Mutating a minibinder against a Bacteroidota cAMP-binding domain

The surface this binder covered was mostly helical, with strands and loops contributing to a stretch of aliphatic and aromatic side chains interspersed with lysines and polar groups. The target was a Bacteroidota protein annotated as a cAMP-binding domain of CRP or a regulatory subunit of cAMP-dependent protein kinases, and the binder was an 83-residue, three-helix minibinder. All structures and binding effects here were computed, and none were measured.

Target sequence: MKKKVLLIEDDNFVRENTAEILELANYNVEIAKNGKEGISKAKSFLPNIIICDILMPNLDGYGVLQIVSKTSGLEQIPFIFLTAKTHQNDLRKGMELGADDYICKPFEESELLRAIEVRLKRVEAFESKNKIPKFNNSSRFLDLKKIKNIDQYLGKKRVYHFKKDETIYCEGNQSNHIFLIKKGTVKTYKINEDGKEFNTGYYTNKQYFGYSSFVKKTPHFENSKAITETQLYKISKDEITSILNNNHHIIFDFIDLLSSNTIANNSQLMLLAYGSVRKKTAITLLNLLENYPEVKNNEIFITRLNLANSIGIAKETLTRTLYSFKEENLIDLSTKSLKVLNKEMLFKIS

Starting binder: GDEETLKELEEIEELMDDIDKTPEETDEDIQEAINDLPVMLFVLAIMRQKIENSPTRNKNLIEYAEKLMEKALIGILERWQRQ

Predicted structure:
């Protein structure tokens, strides 16, 4: 069955020529003469891929991408921009909006067909193998922004500035840093035997790049350059190691992010993370403060037997741990209750 | 793409597996490999986020990245217990 391509292009000559190329390559092509028509046809045609010019009157290609990306049933369709080489703001905006690729006009027929084929084959291979229903598990989405303590350390680092088209690293350079974009847009690319660039990635604000060769301790296997004026941080191996080793709570932030997923229920990880009696006790007390019915003014009205059972330890072991916490001014004990004095220190117990 | 991402994840897994397979190497070699676990964790988290933000949002690749993150975390926590 022919794959469906929606072509959104307002220039009659470019649209007709491009559609002919796609039809001769055995695609089922639907055309749209403007952005509004493109969105309407995307909803009725349900294409496997969208190819859209950026510069169009009224609703431009960015507007089309923004609308499609927020439309149920269309947001997963690969989206490729057609752009003129002289419109550098177009690349930055497209990366910020999540475009999958760009093709500069005038383009070679083979370049267009290859970009389409790569995107379609990748989607087809994964969907046929792994059709998984979406769950309402947005809280289980791993997001580096949830690791707030790393942002504090990065906010004080030196900022490096790159002009548009300035090289950040070349293939073969030593990989001594990972890069984090503060503002701007970067592409990574390889150069083939004919000198033609093949783009491997696009990165924008708050995204990392240059990490693959860094972990392997090999030279960079690709090039990178600023597509727009770019500000970025350079982060060395030693800096990452120091941040994580000196701030153990960041490691538990990673564990918390993983614990919302089925894989993160690994008993070995949970035992190592919470295996000490002190840590198990501390975490259980913090959970009880939020969830236990008999809590008043940070005082938990639970028997030591029930608390020991909740933690999974012997009552005698719990008693020693609670007295240790009392001596450290983390809690206060009475015969029928336990009052938490310092939540932050309990959270930080290692 | 996803094929390149899978290859990168497999290469990181090989690096972590090498740590487990070299019990007779020098203390310096073992220490350097263990010292790399925080970097591997950080990069795996970056890769996981990239996969989530990709058009395919390949759940198998996300799952694989998370599995490798768990391996790195286990190694880190085991080192902390020895200290």
């Amino acid at each position: 069955m022919k794959k469906k391509v929606l072509l959104i292009e307002d220039d009659n000559f470019v649209r007709e020529n491009t559609a002919e190329i796609l039809e001769l390559a055995n695609y089922n092509v639907e055309i749209a003469k403007n952005g509004k028509e493109g969105i309407s046809k995307a909803k009725s045609f349900l294409p496997n891929i969208i190819i859209c010019d950026i510069l169009m009157p009224n609703l431009d290609g960015y507007g089309v991408l923004q609308i499609v990306s927020k439309t149920s049933g269309l947001e997963q369709i690969p989206f490729i921009f057609l752009t003129a080489k002289t419109h550098q703001n177009d690349l930055r905006k497209g990366m910020e909006l999540g475009a999958d690729d760009y093709i500069c006009k005038p383009f070679e027929e083979s370049e267009l067909l290859r970009a389409i084929e790569v995107r379609l084959k990748r989607v087809e291979a994964f969907e046929s193998k792994n059709k998984i229903p979406k769950f309402n598990n947005s809280s289980r989405f791993l997001d580096l922004k949830k690791i707030k303590n790393i942002d504090q350390y990065l906010g004080k680092k030196r900022v490096y500035h790159f002009k548009k088209d300035e090289t950040i690293y070349c293939e073969g350079n030593q990989s001594n840093h990972i890069f984090l974009i503060k503002k701007g847009t970067v592409k990574t690319y390889k150069i083939n035997e004919d000198g033609k660039e093949f783009n491997t990635g696009y990165y924008t604000n708050k995204q990392y790049f240059g990490y693959s060769s860094f972990v392997k301790k090999t030279p960079h296997f690709e090039n990178s350059k600023a597509i727009t004026e770019t500000q970025l941080y350079k982060i060395s191996k030693d800096e990452i190691t120091s941040i994580l080793n000196n701030n153990h709570h960041i490691i538990f932030d990673f564990i918390d992010l993983l614990s919302s997923n089925t894989i993160a229920n690994n008993s070995q990880l949970m035992l190592l993370a919470y295996g000490s009696v002190r840590k198990k006790t501390a975490i259980t007390l913090l959970n009880l403060l939020e969830n236990y019915p008999e809590v008043k003014n940070n005082e938990i009205f639970i028997t030591r037997l029930n608390l020991a059972n909740s933690i999974g330890i012997a009552k005698e072991t719990l008693t020693r741990t609670l007295y240790s916490f009392k001596e450290e001014n983390l809690i206060d004990l009475s015969t029928k209750s336990l009052k938490v004095l310092n939540k932050e220190m309990l959270f930080k117990i290692s | 793409g996803d094929e390149e991402t899978l290859k990168e994840l497999e290469e990181i897994e090989e690096l972590m597996d090498d740590i487990d397979k070299t019990p007779e190497e020098t203390d310096e070699d073992i220490q350097e490999a263990i010292n790399d676990l925080p970097v591997m964790l950080f990069v795996l988290a970056i890769m996981r986020q990239k996969i989530e933000n990709s058009p395919t949002r390949n759940k198998n690749l996300i799952e694989y990245a998370e599995k490798l993150m768990e391996k790195a975390l286990i190694g880190i926590l085991e080192r902390w217990q020895r200290q």

Mutations always refer to the binder, and each trial was built on the current lead.

1. The first trial was E52L+W80R. E52 in helix 2 touched target F141, and W80 in helix 3 lay against target H248 and I251. With these mutations introduced, predicted binding stayed about the same, so the starting design remained the lead. L52 kept its contact, while R80 traded the ring's packing for a hydrogen bond to the backbone of target L244, perhaps an even exchange.

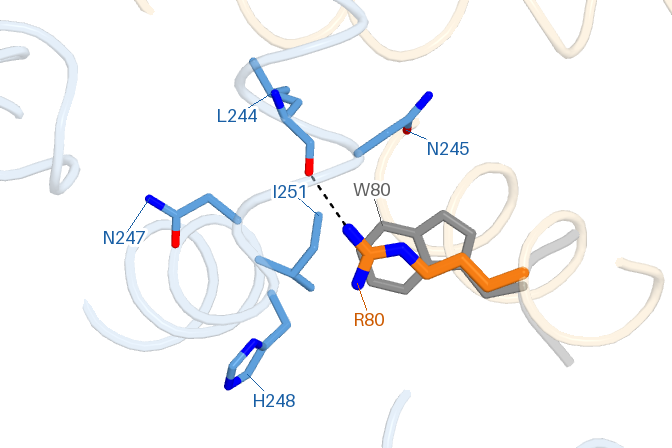
W80R near target L244, H248 and I251, with the old side chain gray, the new one orange and target residues blue. In every panel, a dashed line is a polar contact in that particular model; only those that persist from model to model count as bonds in the text.

2. In L15M+Q49M, L15 in helix 1 had rested on target V215, and Q49 in helix 2 on target L144. The binder bearing this pair was predicted to engage the target more tightly than the current lead, and both mutations were carried forward. M15 only grazed target V215, but M49 met target D143 and I147, and as the binder resettled, its F42 reached target I178. Better nonpolar packing along helix 2 was a plausible cause, although neither mutation was tested alone.

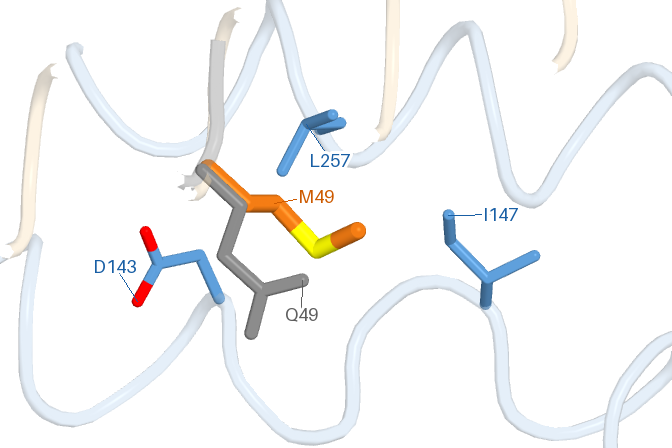
Q49M with target D143, I147 and L257.

3. E66G+Q81L changed helix 3, where E66 touched target L258 and Q81 had no lasting partner. Set against the current lead, the variant was predicted to bind far more weakly. G66 hardly reached target L258, and L81 found no partner. Binder I12 also lost target V215, and binder D36 lost its salt bridge to target K217. Glycine removes packing surface and destabilizes helices, which may have unsettled the wider interface.

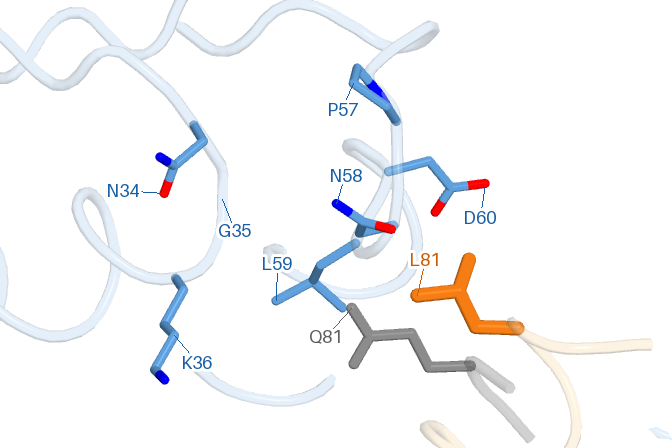
Q81L with target K36, P57, N58 and L59.

4. Next came F42Y+I74L. F42 in helix 2 sat among target I150, I178, Y208, I240 and F254, while I74 in helix 3 had no persistent contact in this lead. For predicted binding, the pair was severely detrimental. The variant could not be placed reliably, so its contacts were unknown. A tyrosine hydroxyl may have been hard to accommodate in so greasy a pocket, though I74L could have contributed.

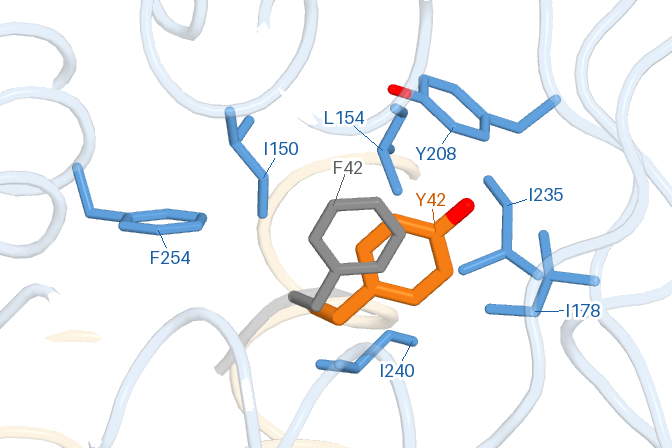
F42Y overlaid on the earlier pose, among target I150, I178, Y208, I240 and F254.

5. L41F+L77R replaced a helix 2 leucine touching target F254 and a helix 3 leucine with no regular partner in this lead. Once these were in place, the modelled binder held the target far more loosely. F41 touched target L244 and F254, and R77 reached target F252, but binder A45 lost target F254. The larger ring may have displaced helix 2, or the new charge may have suited its surroundings poorly.

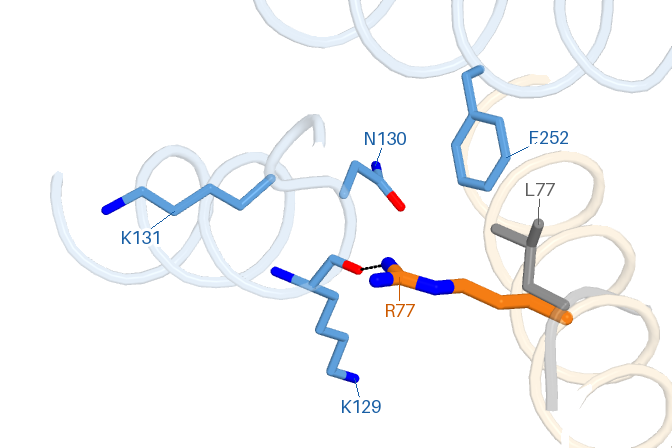
L77R with target K129, N130, K131 and F252.

6. A45S+E66Q altered residues lying against target F254 and L258, respectively. When the pair was introduced, predicted binding weakened. Both contacts survived, and Q66 added a hydrogen bond to target N261, so the contacts did not explain the loss. A hydroxyl beside an aromatic face, or the missing negative charge, might have carried a cost.

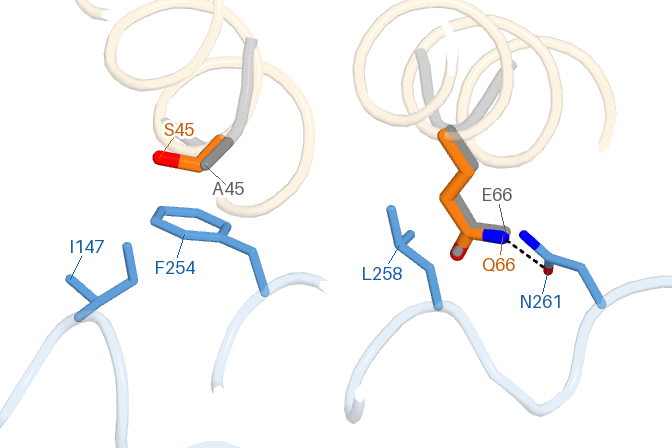
A45S+E66Q with target I147, F254, L258 and N261.

7. P38A+F42E changed helix 2, where P38 touched target T241 and L244 and F42 filled the hydrophobic pocket. This binder was predicted to engage the target far less tightly than the current lead. No trustworthy bound arrangement emerged. Burying a carboxylate among isoleucines and aromatic rings is expensive, which made F42E the likelier cause.

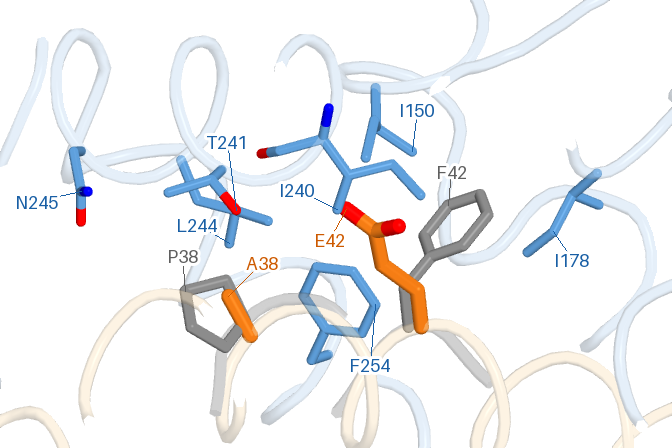
P38A+F42E overlaid on the earlier pose, near target I150, I178, I240, T241 and L244.

8. E70K+E78Q replaced two helix 3 glutamates, neither consistently touching the target in this lead. Side by side, the variant and the current lead were predicted to bind about equally, and the lead was kept. K70 reached target N266 and Q78 reached target L272. These contacts were presumably too light to matter much.

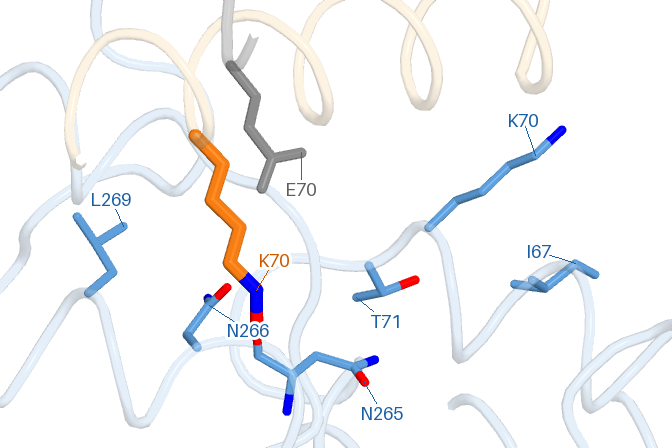
E70K with target N265, N266 and L269.

9. E52L+W80R was tried again, now on the lead carrying M15 and M49. Here E52 touched target S139, while W80 lay against target L244, N245, H248 and I251 and hydrogen-bonded to N245. The predicted effect on binding was roughly neutral, and the pair was not kept. L52 had no stable partner, and R80 retained only target N245. Arginine's long chain and hydrogen bond may have been an adequate substitute at this end of the helix.

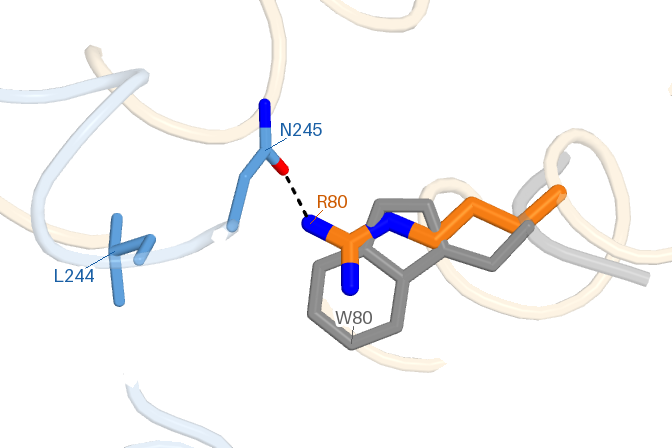
W80R with target L244 and N245.

10. E11D+Q81A shortened a helix 1 residue salt-bridged to target K216 and a helix 3 residue with no settled contact. With both in place, the binder was expected to hold the target much as before, leaving the lead unchanged. D11 kept the salt bridge and A81 stayed free, suggesting that the shorter acid did the same job.

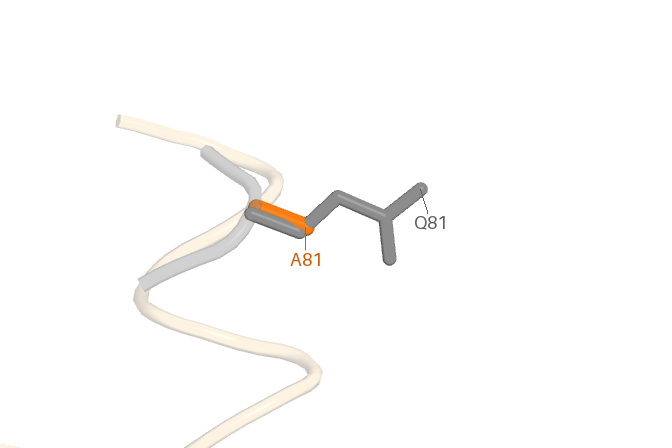
Q81A, with no target residue near enough to be drawn.

11. M49N+K50M changed neighbors in helix 2. M49 touched target D143 and I147, and K50 donated a hydrogen bond to target Y211. On introducing the pair, predicted binding weakened sharply. The complex was too uncertain to assign contacts. Asparagine offers less nonpolar surface, and methionine cannot donate that hydrogen bond, so either change could have been responsible.

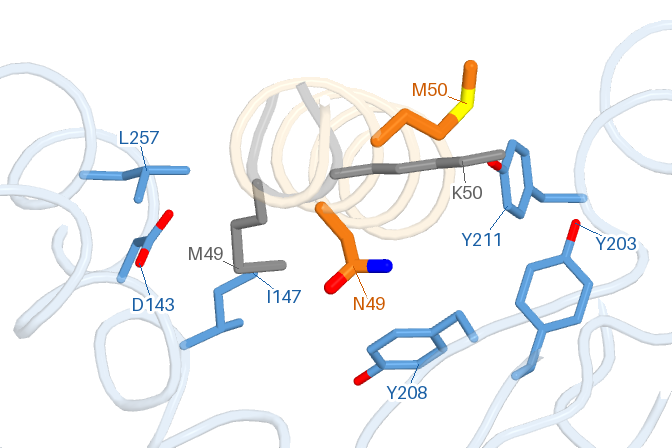
M49N+K50M overlaid on the earlier pose, near target D143, I147, Y208 and Y211.

12. R57N+E66L combined a loop position lacking a regular partner with the helix 3 position beside target L258. The resulting binder was predicted to engage far less tightly than the current lead. Its placement was unreliable, leaving no contacts to explain why. Glycine, glutamine and leucine at binder position 66 had all accompanied losses, hinting that glutamate mattered, though each came with a second mutation.

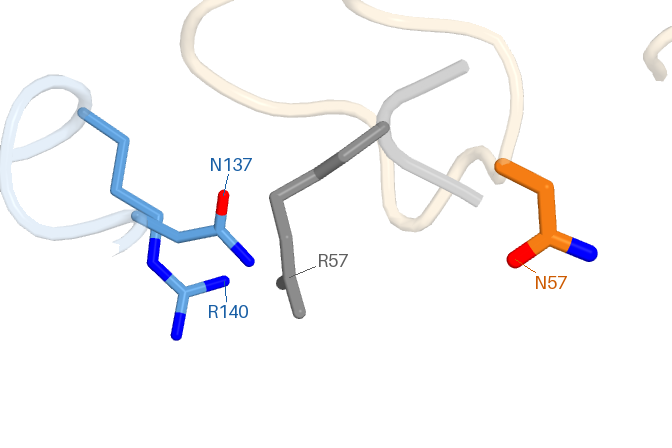
R57N overlaid on the earlier pose, near target N137 and R140.

13. L73W+E78V changed helix 3, where L73 nestled against target I251 and I255 and E78 had no fixed partner. Compared with the current lead, this variant was far weaker in predicted binding. W73 kept both isoleucines and added target I67, while V78 met target N58. The bulky indole may have forced a poorer fit, and valine is also a poor helix former.

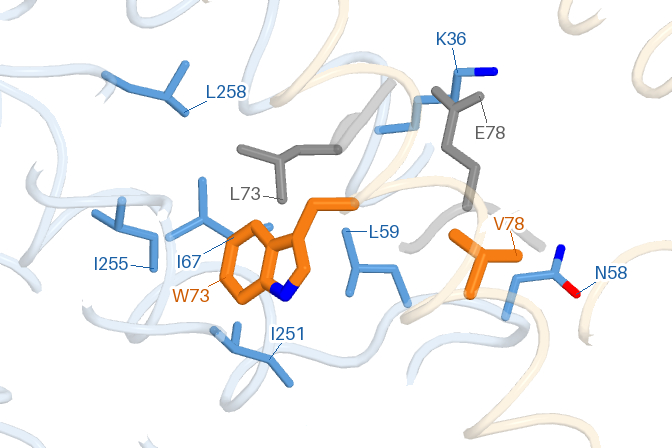
L73W+E78V with target N58, I67, I251 and I255.

14. L41F+E52N replaced helix 2 residues touching target F254 and S139, respectively. As far as predicted binding went, the pair was detrimental. F41 stayed on target F254, and N52 only brushed target F141. Both trials containing L41F had lost ground, suggesting that leucine fitted better, although the ring's effect was never isolated.

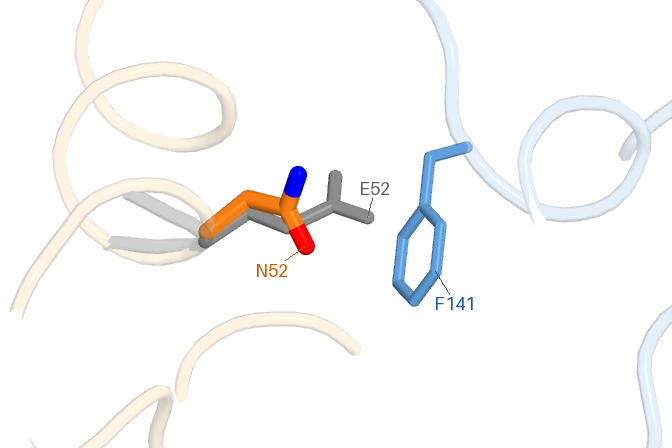
E52N with target F141.

15. In A45N+M69K, A45 had faced target F254, and M69 in helix 3 had covered target F254, L257 and L258. Once mutated, the binder was predicted to hold on far more loosely. N45 scarcely reached target F254, and K69 kept only target L258. Polar groups probably suited this nonpolar patch badly, consistent with the trial containing A45S.

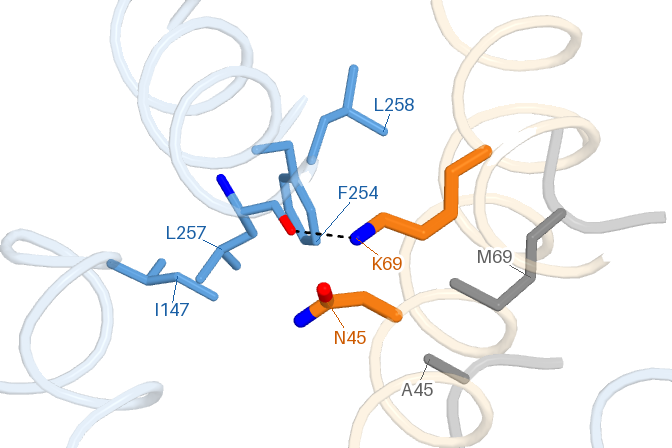
A45N+M69K with target I147, F254, L257 and L258.

16. P38A+E78K replaced the helix 2 proline touching target T241 and L244 and the unengaged glutamate in helix 3. With this pair introduced, predicted binding improved, and the variant became the lead. A38 kept target L244, and K78 lay against target L272. Binder Q31 and N35 gained hydrogen bonds to target N245, and N35 also met target T241, although binder V39 lost target I240. Removing a proline may have let helix 2 sit better, a benefit that F42E could have masked in trial 7. The lysine could also have contributed.

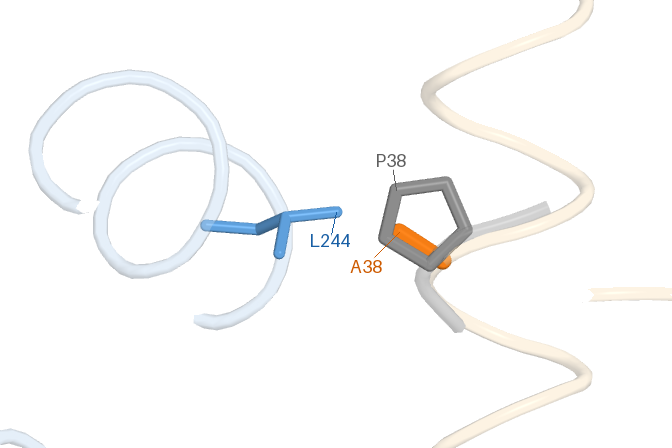
P38A with target L244.

The best design overall was L15M+P38A+Q49M+E78K. It was predicted to bind far better than the starting design, with a confidently modelled interface.

Final binder: GDEETLKELEEIEEMMDDIDKTPEETDEDIQEAINDLAVMLFVLAIMRMKIENSPTRNKNLIEYAEKLMEKALIGILKRWQRQ

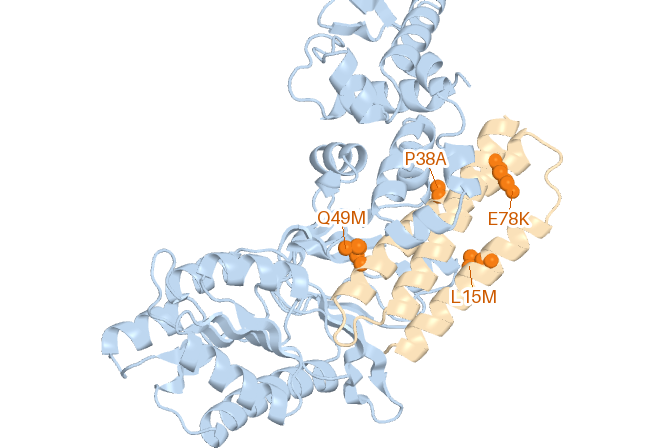
The whole final complex, with the target pale blue, the binder pale orange and the side chains that differ from the start as orange spheres.

For this target, the predictions favored a nonpolar face on binder helix 2: phenylalanine at 42 in the pocket of target I150, I178, Y208 and I240, leucine at 41 and a small alanine at 45 against target F254. Alanine at 38 and methionine at 49 each belonged to an improving pair. On helix 3, they favored methionine at 69 and leucine at 73 over the hydrophobic patch running from target I251 to L258.

Around that core, the favored design kept polar partners. Binder E66 hydrogen-bonded to target S259 and T262, binder K50 to target Y211, and binder Q31 and N35 to target N245, while binder acids at 11, 32 and 36 paired with target lysines. Binder positions 11, 52, 70, 78, 80 and 81 each tolerated at least one substitution. With the caveat that all mutations came in pairs, the predictions argued against added polarity at binder positions 42, 45 and 69, larger rings at 41 and 73, and replacing E66 or the M49 and K50 pair.